Side-chain changes in a minibinder against an Actinoplanes PCC domain-containing protein

Target, possibly a single domain of the PCC domain-containing protein: MRVITVNRGEEVLETIQATVTATGTVAAAITLIGAVQHADVSVMRRDDAQTDLLRTYDQPFELSGTGEVVDGRVHVHVTLAGEGLIVAGHLHRAVVGDFFVRVYLTPVPDQPAGVSARPAPTRPGRRPSTGGITLPAEAPNTA

Starting binder, 90 residues: LSPEQRKVVEEFERRSRRNLEDYREGVGVNLRILARRLAKAGSGEEKLKAVRHFEATVDILTEVFQKNMRRIYARFVREMMEVIEEEAAQ

Predicted complex (target, then binder):
């Protein structure tokens, strides 16, 4: 198990991904707890699971969440509790302000990629910075 | 267009319009955040950080918009082909 601290001014997913890449981690469980002051979170639209709704929030939140590493790619779902607002969903970006986020990364030993379902299979972990969104062939969750 | 073909077109137009509206709203929110951060910034370095944050967020927003559009028109193609095949079999 590895512990990551995301500090003031740092972005949560970039920080986790940097550690995952540096350690050659291919598969892992993620849990996290802390505070952020900016977040971009998506949910599926209620009338179409294949359409995402992304919202930006610029206020302090208590953060808790779980996630995973699949094929070296990080994805995280969060619950954000703020004054007058509770937000939950797929995390795209979160920035630490006054406190920190603590991340616990638990690697999974080398195992055959079974028939395990992806929790959020419709989000590509990587896309070109130009030319738009690259859809995965089996992208059921990003709807 | 047949009545069923018209329904498929109308749903495509509705989904497309909503996705465009969501994108425009998301850009608007992020422009207001950028404006506030620029007004509050005490240095050029802080201003450049605010612009990079805006870029990172709008890049994600644009990615989601484009993915939604690809799925919307793929669904239109699939549904239209389905309707045409059903009408040809009758």
């Amino acid at each position: 198990m590895r512990v990551i601290t995301v500090n003031r001014g740092e972005e949560v997913l970039e920080t986790i991904q940097a550690t995952v890449t540096a350690t050659g981690t291919v598969a892992a469980a993620i849990t996290l707890i802390g505070a952020v002051q900016h977040a971009d979170v998506s949910v599926m639209r209620r009338d179409d699971a294949q359409t995402d709704l992304l919202r930006t929030y610029d206020q302090p939140f208590e953060l808790s969440g779980t996630g995973e590493v699949v094929d070296g790619r990080v994805h995280v779902h969060v619950t954000l509790a703020g004054e007058g607002l509770i937000v939950a969903g797929h995390l795209h970006r979160a920035v630490v302000g006054d406190f920190f986020v603590r991340v616990y990364l638990t690697p999974v030993p080398d195992q055959p990629a079974g028939v395990s379902a992806r929790p959020a299979p419709t989000r590509p972990g990587r896309r070109p910075s130009t030319g738009g969104i690259t859809l995965p062939a089996e992208a059921p969750n990003t709807a | 267009l047949s009545p069923e073909q018209r329904k498929v077109v109308e749903e495509f137009e509705r989904r497309s319009r909503r996705n465009l509206e969501d994108y425009r709203e998301g850009v608007g929110v992020n422009l207001r955040i950028l404006a506030r951060r620029l007004a509050k910034a005490g240095s050029g370095e802080e201003k450049l950080k605010a612009v990079r944050h805006f870029e990172a967020t709008v890049d994600i927003l644009t990615e989601v918009f484009q993915k939604n559009m690809r799925r919307i028109y793929a669904r239109f193609v699939r549904e239209m082909m389905e309707v045409i095949e059903e009408e040809a079999a009758q």

The site is a set of target strands and neighbouring loops. Its acidic residues include Asp40, Asp47, Asp48, Asp52 and Asp58, and it also presents Arg45, Leu54, His92 and Arg93. Binder helix 1 meets target Arg45, Asp47, Thr56 and Asp58, while helix 2 lies across target Asp40, Leu54, Arg93 and the stretch from Gln50 to Asp52.

All structures and binding outcomes here are predictions, with no experimental measurements behind them. Each round modifies the running best, initially the starting design.

Round 1. The changes are p.Ile33Asn/p.Glu63Tyr. Ile33 in helix 1 rests against target Asp58, and Glu63 in helix 2 forms a salt bridge with target Arg127. The predicted effect is negative, and both are dropped. The variant has no reliable bound arrangement from which to read new contacts. Lost packing at position 33 may contribute, but the two changes cannot be separated.

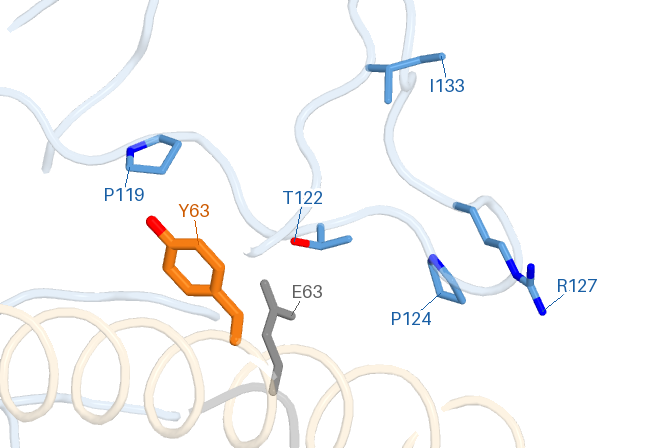
The p.Glu63Tyr change near target Pro124, Arg127 and Ile133, with the old side chain gray, the new one orange and target residues blue. Each close-up shows one of several predicted models, with close polar atoms joined by dashes; the text follows the consensus of the predictions, so the two can differ.

Round 2. The single change p.Ile60Asn replaces a helix 2 side chain nestled against target Leu54, His92 and Arg93. The predicted effect is neutral, so Ile60 stays. The binder shifts, and Asn60 hydrogen-bonds to the backbone of target His92. That bond plausibly makes up for the lost nonpolar contact.

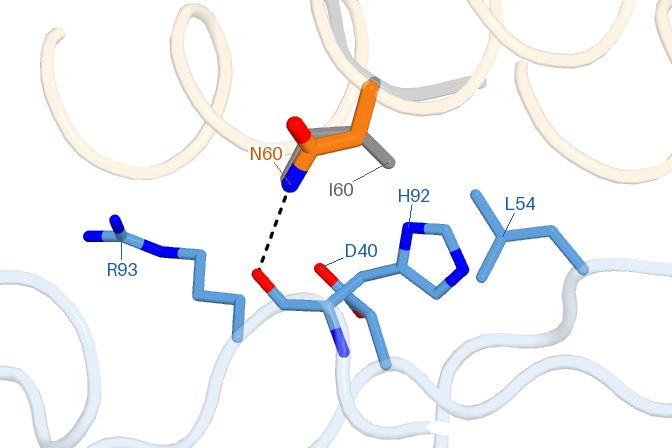
The p.Ile60Asn change among target Asp40, Leu54, His92 and Arg93.

Round 3. Next comes p.Asp22Lys/p.Ala56Trp. Asp22 in helix 1 pairs with target Arg45 and touches target Leu53, while Ala56 in helix 2 sits against target Arg93. The pair has a negative predicted effect and is discarded. No dependable complex emerges. Lysine may turn an attraction to Arg45 into repulsion, and the rigid tryptophan ring may crowd Arg93; either could suffice.

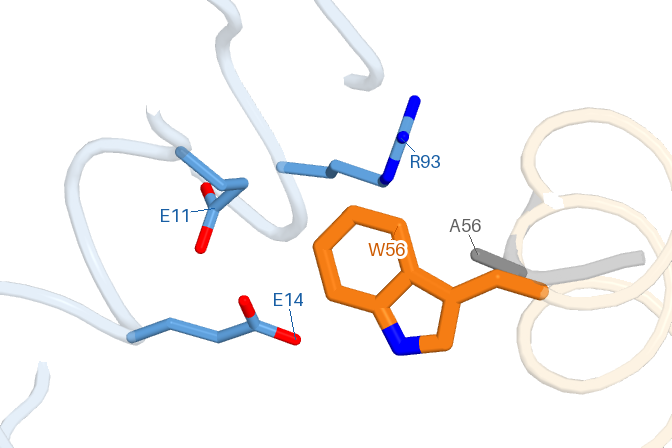
The p.Ala56Trp change, laid onto the earlier design's pose, with target Glu11, Glu14 and Arg93.

Round 4. In p.Arg14Asp/p.Arg70Lys, two arginines are replaced. Arg14 in helix 1 forms a salt bridge with target Asp47, whereas Arg70 in helix 2 only grazes target Ile133. The prediction is essentially unchanged, and neither change is kept. The binder moves, and neither new residue holds a lasting contact. The lost bridge seems dispensable, perhaps because binder Arg18 can also pair with target Asp47.

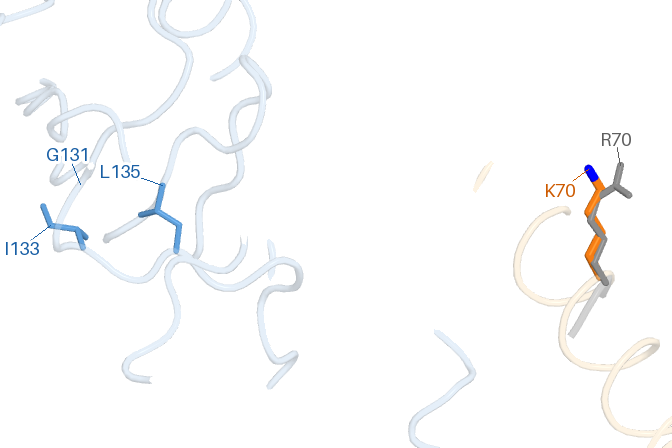
The p.Arg70Lys change beside target Gly131, Ile133 and Leu135.

Round 5. The change is p.Thr57Tyr, in helix 2, where threonine touches and hydrogen-bonds to target Asp40. Its predicted effect is negative, and Thr57 remains. The variant cannot be placed on the target with confidence. Tyrosine retains a hydroxyl but carries it at the end of a large ring, probably too long a reach for this close contact.

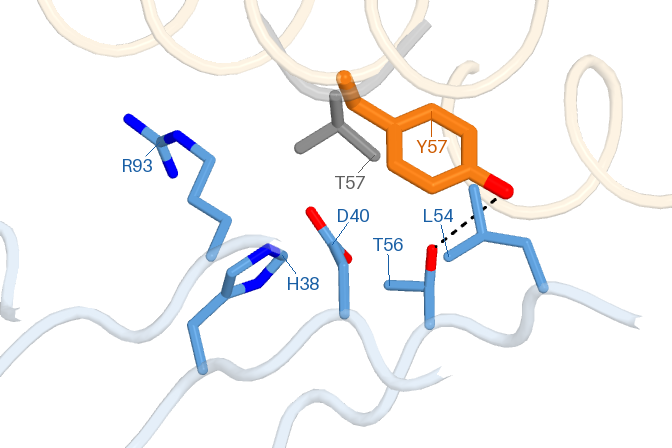
The p.Thr57Tyr change with target His38, Asp40, Leu54, Thr56 and Arg93.

Round 6. Both changes in p.Glu63Asp/p.Gln66Trp fall in helix 2. Glu63 pairs with target Arg127, and Gln66 leans on target Ile133. Together they are neutral in the prediction, and the running best stands. Neither replacement keeps a steady hold on the target, suggesting that these contacts with its proline-rich tail contribute little.

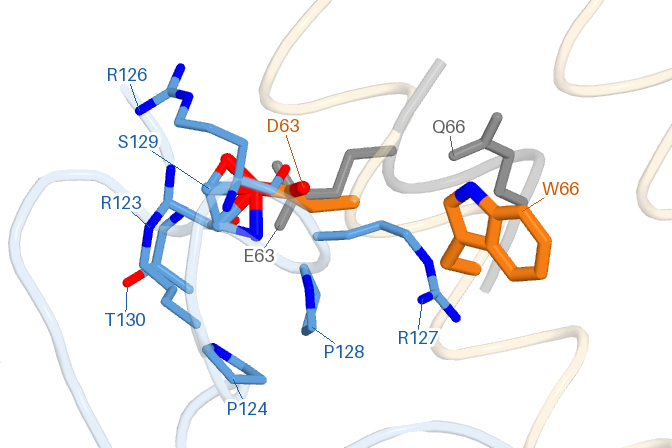
The p.Glu63Asp/p.Gln66Trp changes near target Arg123, Arg126, Arg127 and Pro128.

Round 7. This round combines p.Asn30Arg/p.Val64Gln. Asn30 in helix 1 lies against target Thr56 and hydrogen-bonds to it, and Val64 in helix 2 contacts target Asp52. A negative predicted effect rules the pair out. The bound geometry is uncertain. Both replacements are longer and may fit poorly against the strands, though neither is tested alone.

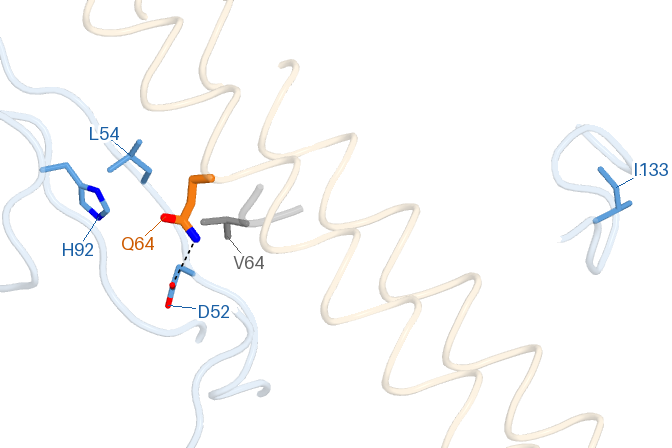
The p.Val64Gln change with target Asp52, Leu54 and His92.

Round 8. Neighbours in helix 2 change in p.Phe65Tyr/p.Gln66Ser. Phe65 has no consistent target partner, and Gln66 touches target Ile133. The predicted effect is neutral, and neither is carried forward. Tyr65 and Ser66 make no persistent target contacts, which again suggests that the Ile133 contact matters little.

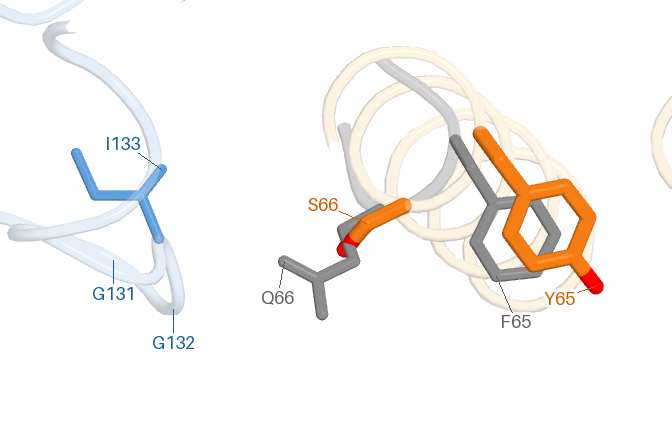
The p.Phe65Tyr/p.Gln66Ser changes beside target Gly131, Gly132 and Ile133.

Round 9. The changes are p.Ile33Gly/p.Lys67Ala. Ile33 in helix 1 rests on target Asp58, and Lys67 in helix 2 forms a salt bridge with target Asp52. Here the predicted effect is negative, so the starting design stays. No trustworthy pose results. Glycine removes a packing side chain and tends to weaken helices, while alanine cannot form a salt bridge, so either could be responsible.

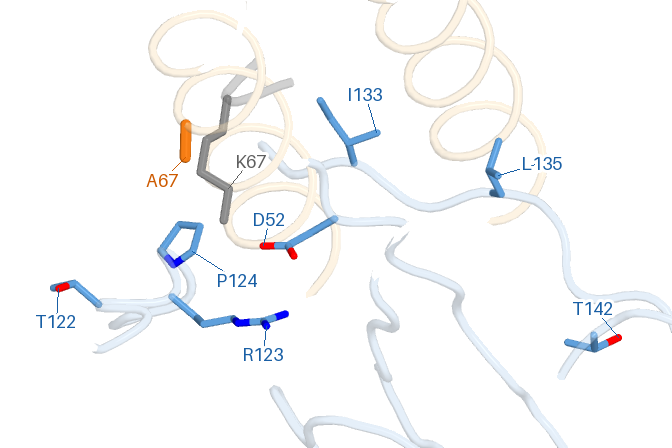
The p.Lys67Ala change with target Asp52, Arg123 and Ile133.

Round 10. The pair p.Arg18Lys/p.Gln66Thr spans both helices. Arg18 in helix 1 bridges to target Asp47 while lying against the like-charged target Arg45, and Gln66 contacts target Ile133. The prediction comes out about level, and the pair is set aside. Despite a shift in pose, Lys18 reproduces the arginine's contacts, while Thr66 has no stable partner. Either positive side chain appears to serve at position 18.

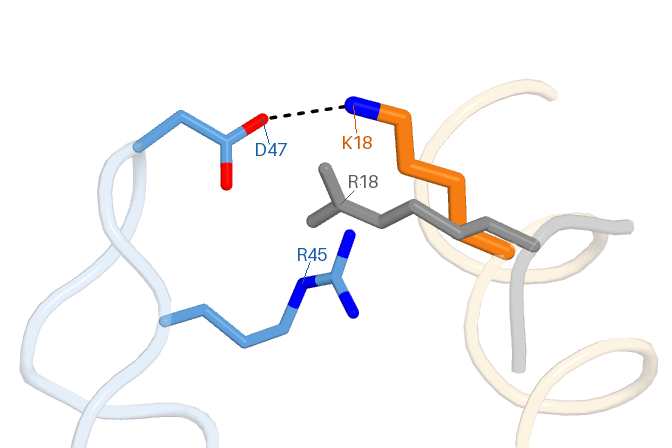
The p.Arg18Lys change beside target Arg45 and Asp47.

Round 11. Next is p.Val29Thr/p.Asn68Gln. Val29 in helix 1 just brushes target Thr56. Asn68 in helix 2 touches target Thr51 and hydrogen-bonds to the backbone of target Asp52. The predicted effect is negative, and both are dropped. The binder's placement is unresolved. Backbone hydrogen bonds demand precise geometry, so glutamine's extra methylene may spoil this one, although Thr29 could also contribute.

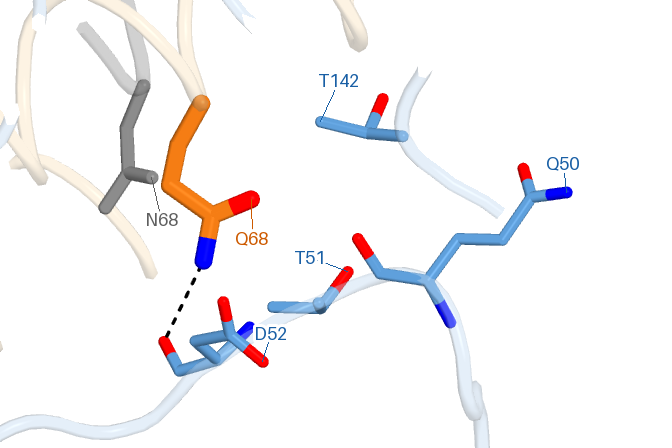
The p.Asn68Gln change with target Gln50, Thr51 and Asp52.

Round 12. Two arginines become lysines in p.Arg15Lys/p.Arg71Lys. Arg15 in helix 1 has no regular target contact, while Arg71 in helix 2 lies against target Gln50 and hydrogen-bonds to its backbone. The predicted effect is positive, and this variant becomes the running best. The pose shifts, Lys15 gains a salt bridge with target Asp48, and Lys71 keeps both Gln50 contacts. Unchanged binder Ile72 now meets target Thr51. A closer fit to this loop is the likely benefit, with credit going to the pair.

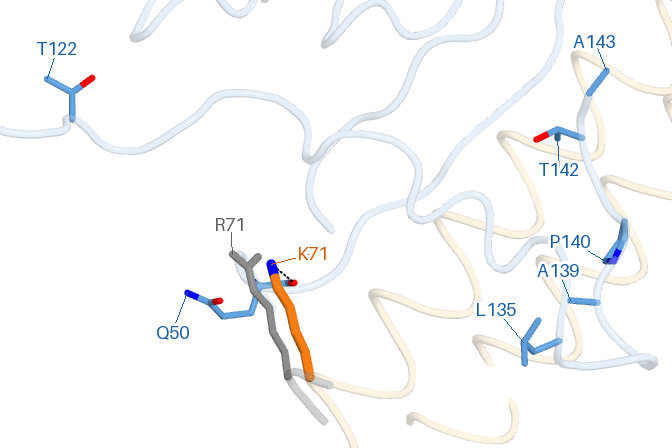
The p.Arg71Lys change with target Gln50, Ala139, Pro140 and Thr142.

Round 13. The changes p.His53Glu/p.Ala56Lys lie a turn apart in helix 2. In the running best, His53 touches and hydrogen-bonds to target His38, and Ala56 sits against target Arg93. Their predicted effect is positive, and both are carried forward. With the binder repositioned, Glu53 forms a salt bridge with target Arg93, and Lys56 lies along the same arginine despite their like charges. The new bridge may outweigh that repulsion, but neither change is isolated.

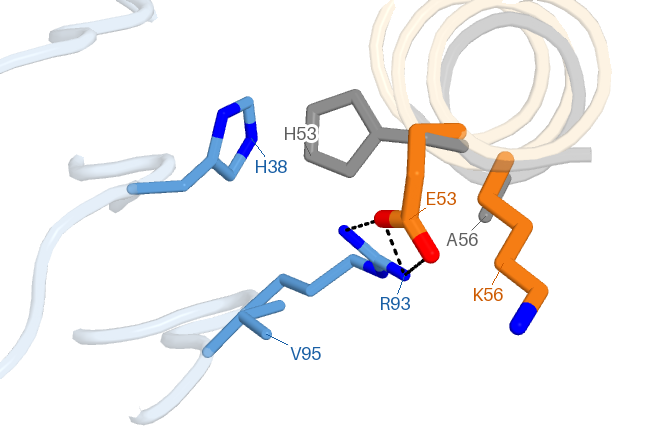
The p.His53Glu/p.Ala56Lys changes with target His38, Arg93 and Val95.

Round 14. The change p.Thr57Tyr is applied to the updated running best. Thr57 now hydrogen-bonds to target His38 and Asp40 and sits against target Asp40 and Thr56. The predicted effect is strongly negative, and threonine is retained. As in round 5, no credible complex forms in the model. The ring probably cannot fit this compact polar site without disrupting its hydrogen bonds.

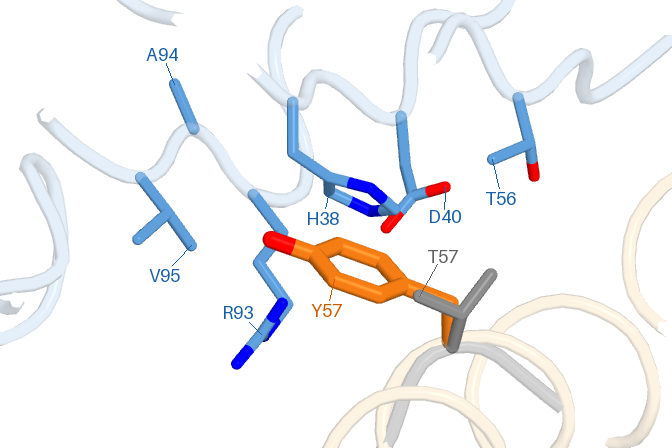
The p.Thr57Tyr change, laid onto the earlier design's pose, with target His38, Asp40, Thr56 and Arg93.

Round 15. The change p.Thr57Asp replaces the same threonine, with its contacts to target His38, Asp40 and Thr56. The predicted effect is strongly positive, giving a new running best. Asp57 keeps the hydrogen bond to His38, touches His38 and Asp40, and adds a salt bridge with target Arg93. It loses the hydrogen bond to Asp40 and brings a like charge close to it. The likely explanation is that a short carboxylate fits the space and gains more from Arg93 than it pays beside Asp40.

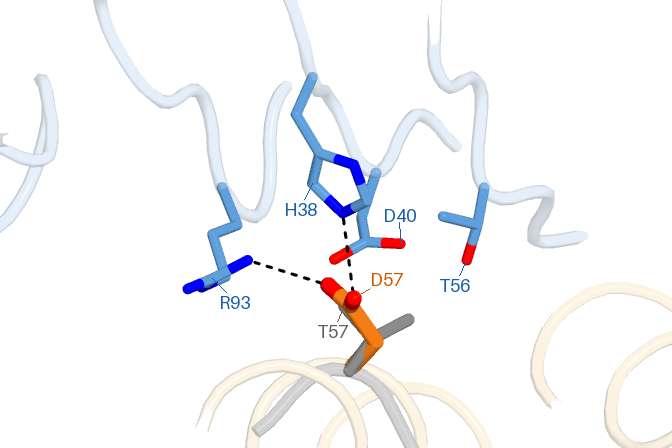
The p.Thr57Asp change among target His38, Asp40, Thr56 and Arg93.

Round 16. The changes are p.Arg14His/p.Ile60Ser. Arg14 in helix 1 pairs with target Asp47, and Ile60 in helix 2 fits against target Leu54, His92 and Arg93. With a negative predicted effect, neither is adopted. The binder shifts, His14 has no firm contact, and Ser60 only skims target Asp40, Leu54, His92 and Arg93. Since losing the Arg14 bridge is tolerated in round 4, serine is the likelier cause, though that comparison uses an earlier design. It gives up packing without gaining the backbone bond that asparagine makes in round 2.

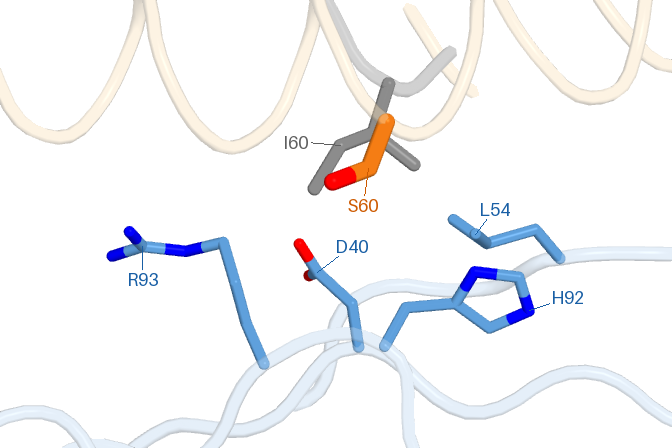
The p.Ile60Ser change with target Asp40, Leu54, His92 and Arg93.

The best design overall comes from round 15 and carries p.Arg15Lys/p.His53Glu/p.Ala56Lys/p.Thr57Asp/p.Arg71Lys. It is predicted to be far better than the start, and its interface is modelled with confidence.

Final binder: LSPEQRKVVEEFERKSRRNLEDYREGVGVNLRILARRLAKAGSGEEKLKAVREFEKDVDILTEVFQKNMRKIYARFVREMMEVIEEEAAQ

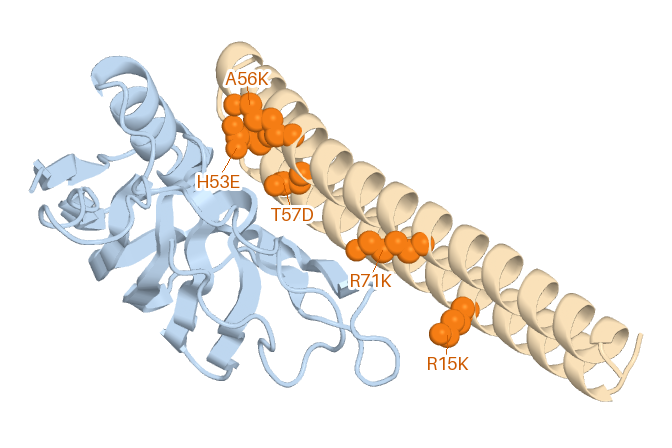
The whole final complex, with the target pale blue, the binder pale orange and side chains that differ from the start as orange spheres.

The predictions favor a binder that offers acidic side chains to target Arg93. The clearest case is a short aspartate at binder position 57, which also reaches target His38; Glu53 has support only in combination with Lys56. Nearby, binder Ile60, Leu61 and Val64 provide nonpolar cover for target Leu54. Toward the target loop, binder Arg14, Lys15 and Arg18 supply positive charge for Asp47 and Asp48, while binder Asn68 and Lys71 hydrogen-bond to the target backbone. The retained helix 1 contacts pair binder Asp22 with target Arg45, Asn30 with target Thr56, and Ile33, Arg36 and Arg37 with target Asp58.

The predictions disfavor tyrosine at binder position 57 and, less certainly, shrinking Ile60 without a compensating bond. Paired changes also suggest caution about reversing the charge at 22, placing tryptophan at 56, lengthening 30, 64 or 68, and replacing Ile33. Contacts from binder positions 63 and 66 to the target's tail appear to add little to predicted binding.